Researcher: The target is a putative ADA regulatory protein from Lactobacillales, possibly a single domain: MSNHVWVTEIDYVLNQHYAENITLDELAARVHGSKSHLRHVYKAQTGITPQQKLVTIRLSHAEHQLTNSSHSVAQIGRAVGIPNTAYFIKLFKKHYGVSPLQYRLAN

The starting nanobody is: QVQLAESGGGLVQPGGSLRLSCSASGGLSRIALVGWYRQAPGKQRELVASIFLIGDDDTNYADSVKGRFTISRDNVEKRVYLEMNNLKPEDTAVYYCNALRGNGNYWGQGTQVTVSS

Predicted complex (target, then binder):
Amino acid sequence: MSNHVWVTEIDYVLNQHYAENITLDELAARVHGSKSHLRHVYKAQTGITPQQKLVTIRLSHAEHQLTNSSHSVAQIGRAVGIPNTAYFIKLFKKHYGVSPLQYRLAN
Amino acid sequence: QVQLAESGGGLVQPGGSLRLSCSASGGLSRIALVGWYRQAPGKQRELVASIFLIGDDDTNYADSVKGRFTISRDNVEKRVYLEMNNLKPEDTAVYYCNALRGNGNYWGQGTQVTVSS
Repeated sequence: MSNHVWVTEIDYVLNQHYAENITLDELAARVHGSKSHLRHVYKAQTGITPQQKLVTIRLSHAEHQLTNSSHSVAQIGRAVGIPNTAYFIKLFKKHYGVSPLQYRLAN
Repeated sequence: QVQLAESGGGLVQPGGSLRLSCSASGGLSRIALVGWYRQAPGKQRELVASIFLIGDDDTNYADSVKGRFTISRDNVEKRVYLEMNNLKPEDTAVYYCNALRGNGNYWGQGTQVTVSS
């Protein structure tokens, strides 16, 4: 009961606030638990940490902006909450197989 | 939409080994996480092992399978494997592959693993 509710609450917060600097303290406060317990429960139920889930959400939004806006790669990274442009490009390329700019040009 | 196909299930004696394979239509591109779940009769479905594919492949295992099961990916064959060693009767279950792609979770049809005592 509590573990399933925690995952749902965490997923909701991550999806609603993905562009913000979401802390484990804020997530833990929402489910009335400790940071280590929250991370453990979330990973046991889903197979990843809340931070890893956040990366997937941010990259999905970045992909959308690349195909539906004219914002620069740096602007998109900042807008989705990954402000280090080099790191953003590395993660995007690992996940999508091409750089953000190449992704835009092909799509 | 991604379609998942599991293979490698079957009947094995205690102490034996099996390798499960999960493939996704279109390969592993855009898949963030692959997990193996299992469900035994009368029990809730539980996560057995998972591999996070963004960055360095980060793996996770249920305590009941640590040291016996290994999850890995093959970038050439574009598959995720679950190597199951030293199988026990309590490992008997239907094993399902799950993939996280975008915001969606996709499930395979499942493959039966039976460890006959």

Where does it sit?

Modeller: On a mostly helical surface. Numbering each chain sequentially, binder A32, L33, F52 and I54 cover a patch including target I48, V55, T56 and L59. Binder R30 pairs backbones with target H95, and binder D58 forms a salt bridge with target K43. All structures and binding outcomes here are computed, not measured. Each step is compared with the best design so far, the reference.

Researcher: Is the variant with L53->W and L100->G worse at binding than the start?

Modeller: Yes, far worse in prediction. Binder L53 only grazes target K94, and binder L100 skims target I48, K53 and T56. The variant cannot be placed reliably, and neither mutation can be blamed alone.

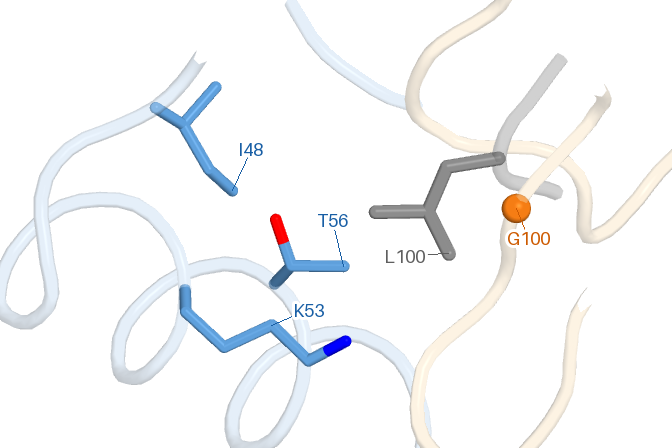
L100->G beside target I48, K53 and T56, with the old side chain gray, the new orange and target residues blue. Each close-up shows one of several predicted models, with close polar atoms joined by dashes; the text follows the consensus of the predictions, so the two can differ.

Researcher: How does S50->H affect recognition?

Modeller: Predicted recognition suffers greatly. Binder S50, in CDR2, lies against target G47 and hydrogen-bonds to its backbone. Histidine may be too bulky there, though no dependable structure shows this.

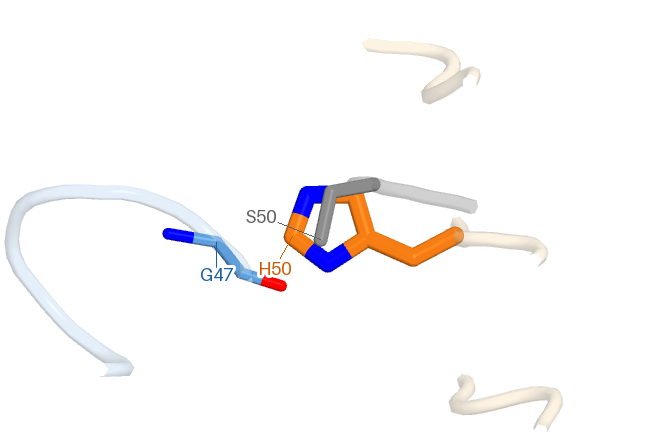
S50->H beside target G47.

Researcher: What is the binding consequence of A32->F?

Modeller: Negligible, as modelled. Phenylalanine extends this CDR1 contact from target T56 to L59, S60 and H95. However, hydrogen bonds to target H95 and K94 and the K43 salt bridge disappear, perhaps cancelling the gain.

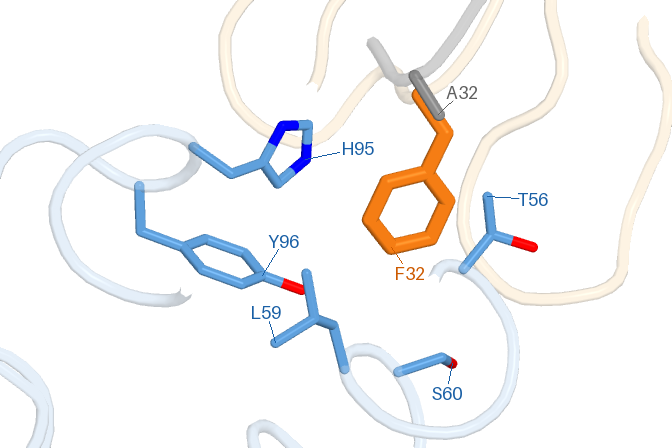
A32->F with target T56, L59, S60 and H95.

Researcher: Would dropping I31->L with I54->H mean missing a better binder?

Modeller: No, predicted binding declines steeply. Binder I31 hardly meets the target, but I54 nestles against target V55, L59 and H95. Polar histidine may suit that greasy patch poorly, but the mutations come together and yield no trustworthy pose.

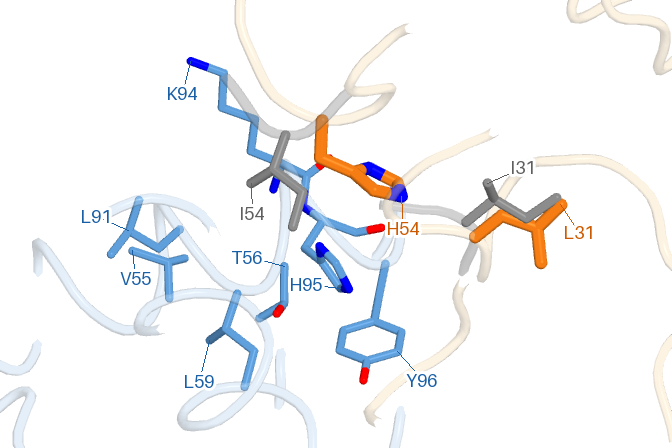
I54->H and I31->L with target V55, L59 and H95.

Researcher: True or false: L100->E binds less tightly than the reference.

Modeller: True, in prediction. This CDR3 leucine lightly brushes target I48, K53 and T56. Glutamate might seem a partner for that lysine, but no reliable complex emerges to support the pairing.

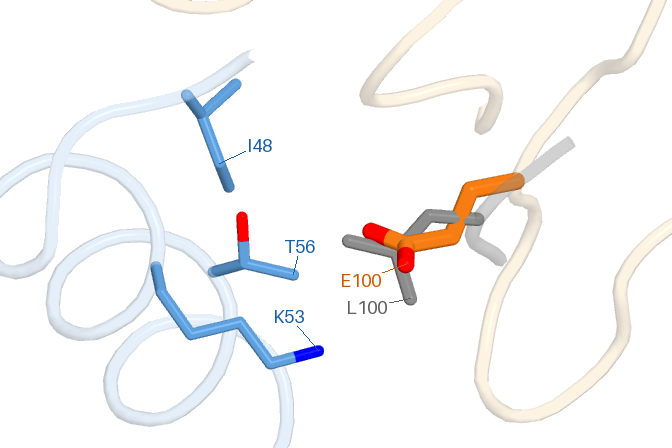
L100->E near target I48, K53 and T56.

Researcher: Do L33->I, L53->Y and I54->Y strengthen the hold?

Modeller: No, computed binding gets much weaker. Binder L33 rests on target I48, binder L53 is peripheral, and binder I54 meets target V55 and L59. Reshaping these side chains may spoil a close fit, though the new contacts are uncertain.

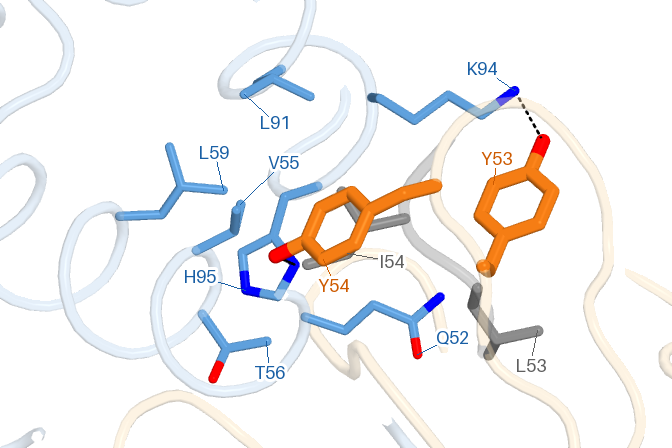
I54->Y and L53->Y with target V55, L59, K94 and H95.

Researcher: Is L100->V worse than the reference?

Modeller: Yes, predicted binding is far worse, without a credible pose. Valine stays hydrophobic but is shorter and branches nearer the backbone. Leucine's faint target contacts don't explain this sensitivity.

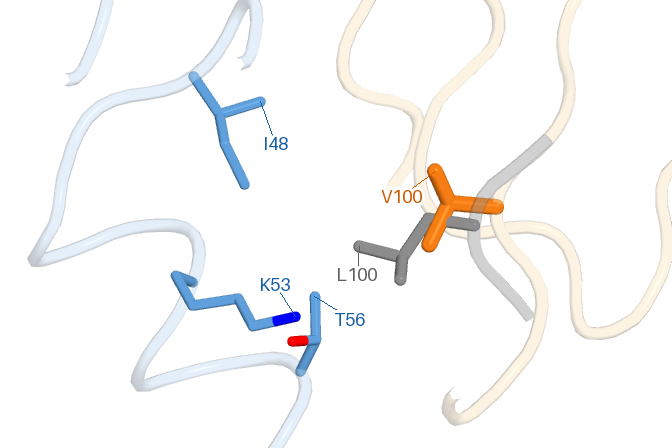
L100->V near target I48, K53 and T56.

Researcher: What does G104->V do to recognition?

Modeller: Predicted recognition improves, and this becomes the reference. Neither residue keeps steady contact with the target, but neighbouring binder N103 gains a hydrogen bond to target T56. Replacing flexible glycine may settle CDR3.

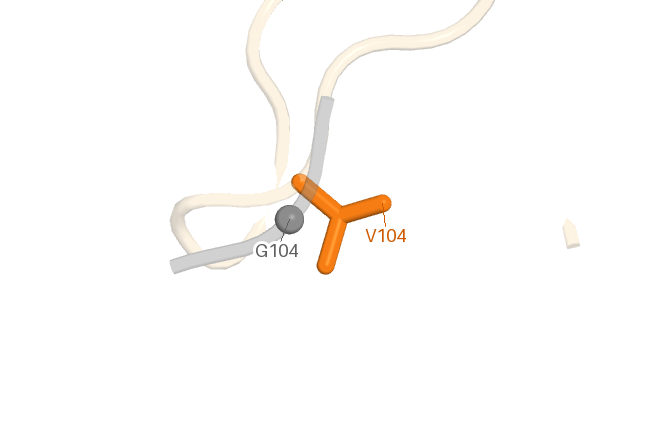
G104->V, with no target residue close enough to draw.

Researcher: Briefly, what follows from R30->K, G55->D and L100->F?

Modeller: A large predicted decline. In the reference, binder R30 leans on target Y96 and Y103, the binder G55 backbone bonds to target K94, and binder L100 grazes target K53. With no reliable placement, the cause stays unresolved.

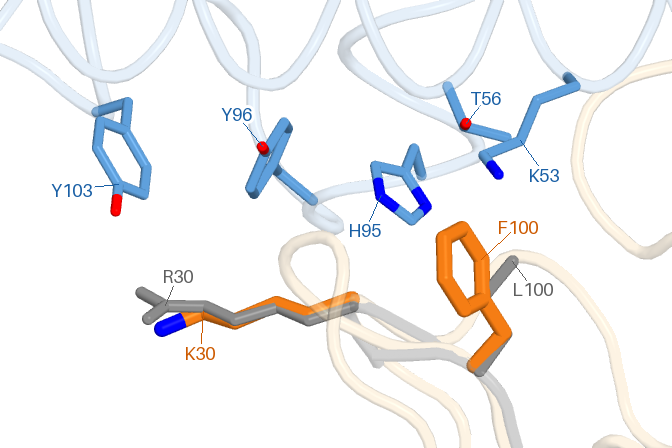
R30->K and L100->F with target K53, Y96 and Y103.

Researcher: I'm tempted to drop R30->Y. Would I miss a better binder?

Modeller: No, expected binding is about the same. Tyrosine keeps the backbone bond to target H95 and contact with Y96. Contact with target Y103 and the hydrogen bond to T56 go, suggesting neither is essential.

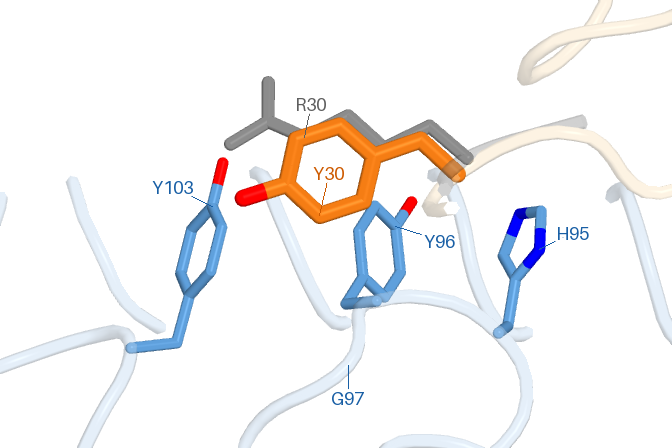
R30->Y with target H95, Y96 and Y103.

Researcher: True or false: G55->F with N103->S loosens binding.

Modeller: False; modelled binding is roughly equal. Binder F55 trades a backbone bond to target K94 for packing against L91 and K94. Binder S103 loses the bond to target T56, which the binder G102 backbone takes up. A bond to target Q45 appears while the H95 backbone pairing goes, so gains and losses may balance.

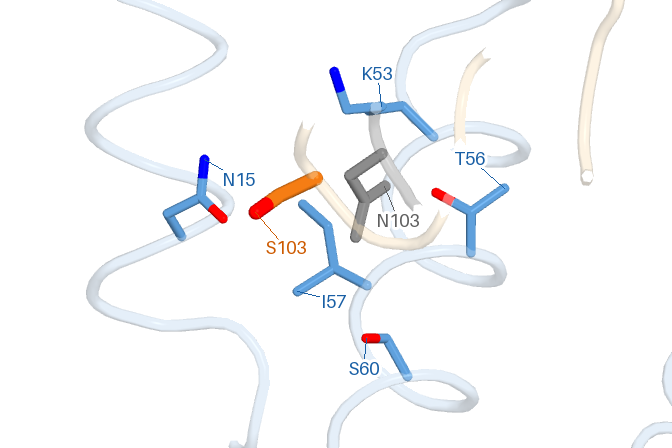
N103->S near target N15, K53, T56 and I57.

Researcher: Do L33->I, L53->N and D58->N tighten the grip?

Modeller: No, it is predicted to weaken sharply. The original residues respectively meet target I48, skim K94 and hydrogen-bond to Q52; their replacements cannot be confidently located. Both variants containing L33->I fare badly, but neither isolates it.

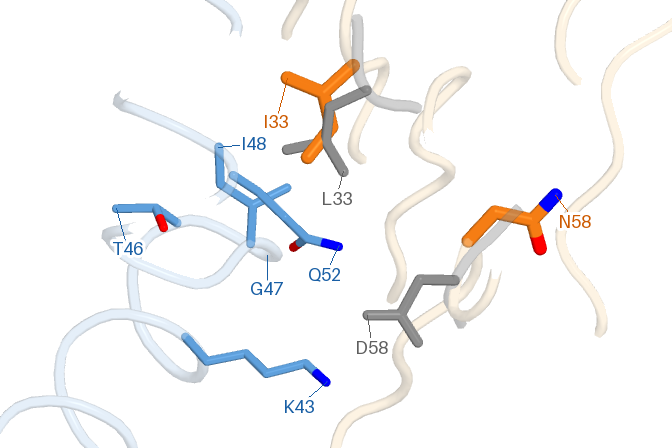
L33->I and D58->N with target K43, I48 and Q52.

Researcher: Is the combination of I31->F, S50->G and G55->R worse?

Modeller: Yes, computed binding is worse. Binder F31 remains marginal, and binder G50 loses serine's hold on target G47. Binder R55 exchanges the backbone bond to target K94 for contact with L91. A new salt bridge from binder R101 to target E63 apparently cannot compensate.

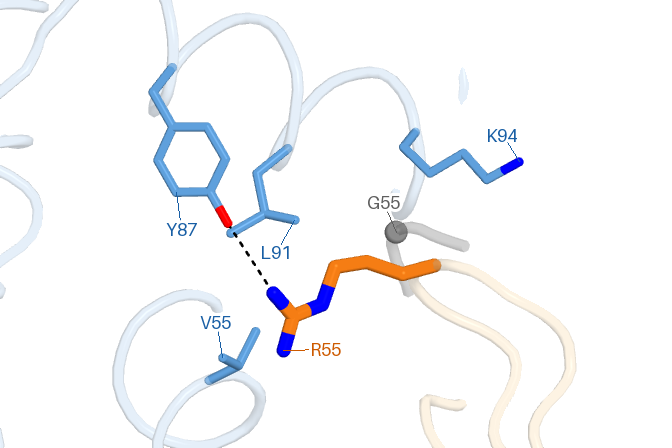
G55->R with target V55, Y87, L91 and K94.

Researcher: Help me understand how S29->N, R30->G and D58->E affect recognition.

Modeller: It improves greatly in prediction, and all three join the reference. Binder N29 now rests against target Y96, while binder G30 sheds arginine's packing but keeps the backbone bond to target H95. Binder E58 retains the bond to target Q52 and adds a salt bridge to K43. Binder R101 and N103 also engage target E63 and N15, respectively. No single mutation can take the credit.

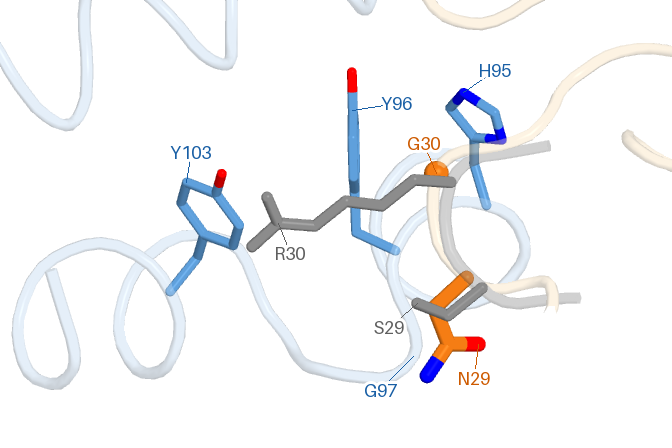
R30->G and S29->N with target H95, Y96 and Y103.

Researcher: Sum up the consequence of G30->Y.

Modeller: A steep predicted decline. Tyrosine keeps the backbone bond and reaches target Y96, but binder N29 loses its contact there, and the salt bridge to target E63 disappears. Since tyrosine roughly matches arginine in the earlier background, bulk may be costly particularly beside binder N29.

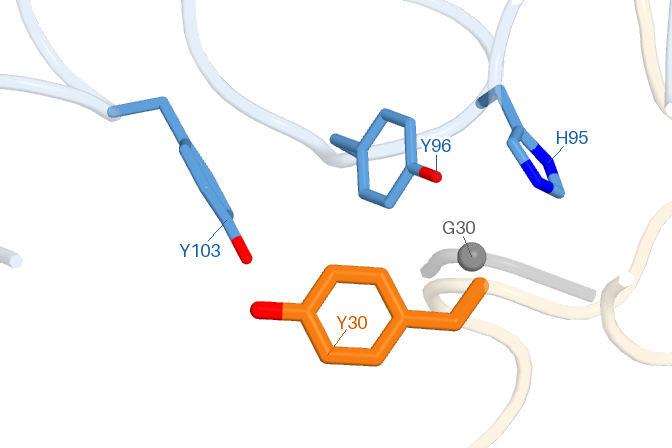
G30->Y with target H95, Y96 and Y103.

Researcher: Would discarding G102->T cost me a better binder?

Modeller: No, expected binding declines. Glycine skims target T56 and S60, and threonine only S60. Binder F52 and I54 gain contact with target T56, but binder R101 loses its bridge to target E63, which may matter more.

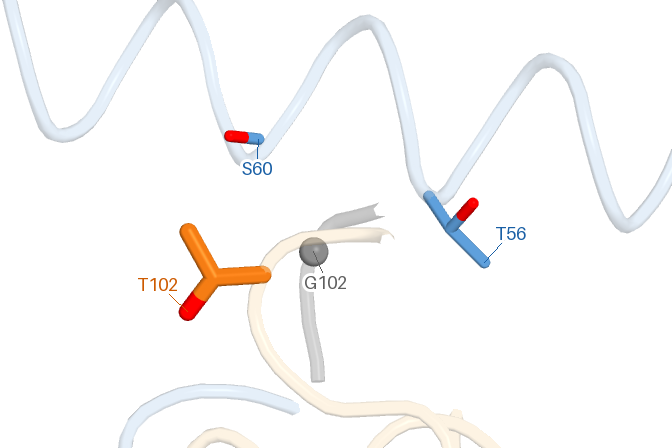
G102->T near target T56 and S60.

Researcher: True or false: L33->F binds less tightly.

Modeller: True, as modelled. Phenylalanine keeps leucine's contact with target I48 and adds G47, while binder I54 reaches target T56. These added contacts don't explain the decline.

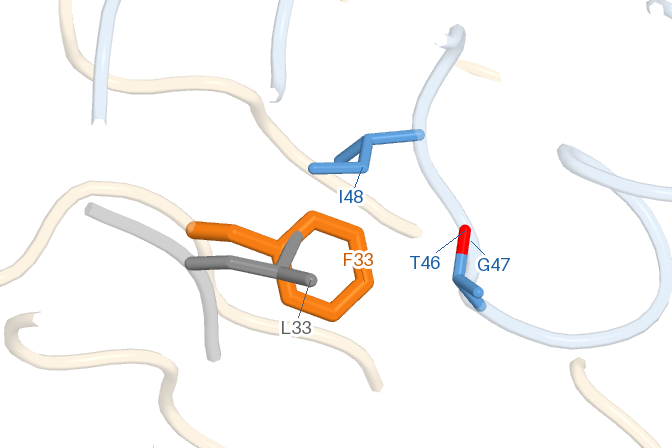
L33->F with target T46, G47 and I48.

Researcher: Do S50->V and G102->S strengthen the hold?

Modeller: Yes, predicted binding strengthens, and both are kept. Binder V50 replaces a hydrogen bond to target G47 with packing, and binder S102 hydrogen-bonds to target E63, which glycine does not. Binder F52 and I54 close onto target T56, and binder R73 no longer sits near the like-charged target K94. Either mutation could be responsible.

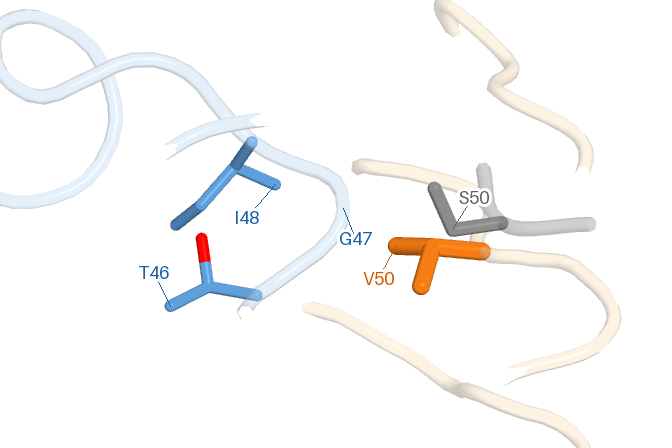
S50->V with target T46, G47 and I48.

Researcher: Which design is best overall?

Modeller: The one carrying S29->N, R30->G, S50->V, D58->E, G102->S and G104->V. It has a confidently modelled interface and far better predicted binding than the start: QVQLAESGGGLVQPGGSLRLSCSASGGLNGIALVGWYRQAPGKQRELVAVIFLIGDDETNYADSVKGRFTISRDNVEKRVYLEMNNLKPEDTAVYYCNALRSNVNYWGQGTQVTVSS

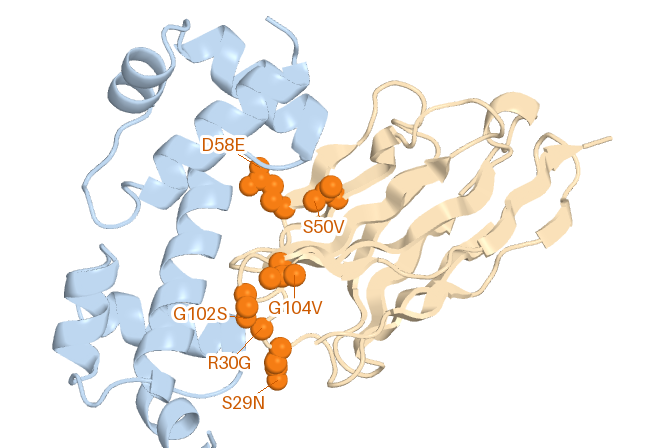
The final complex, with the target pale blue, the binder pale orange and side chains that differ from the start as orange spheres.

Researcher: What does this target want from a binder?

Modeller: The predictions favour a hydrophobic centre, with binder A32, L33, F52, I54 and L100 covering the patch around target I48, V55, T56 and L59, and compact V50 against target G47. In CDR1, they favour binder N29 on target Y96, beside a glycine pairing backbones with target H95.

Around that, they favour polar partners: binder D56 for target K94, binder E58 for target Q52, binder R101 and S102 for target E63, and binder N103 for target N15 and K53. Binder V104 seems to help indirectly.

On the binder, they argue against glutamate or valine at 100, histidine at 50, phenylalanine at 33, threonine at 102 and tyrosine at 30 beside N29. Rings at 54 are suspect too, though seen only alongside other mutations. Extra contact alone does not ensure better predicted binding.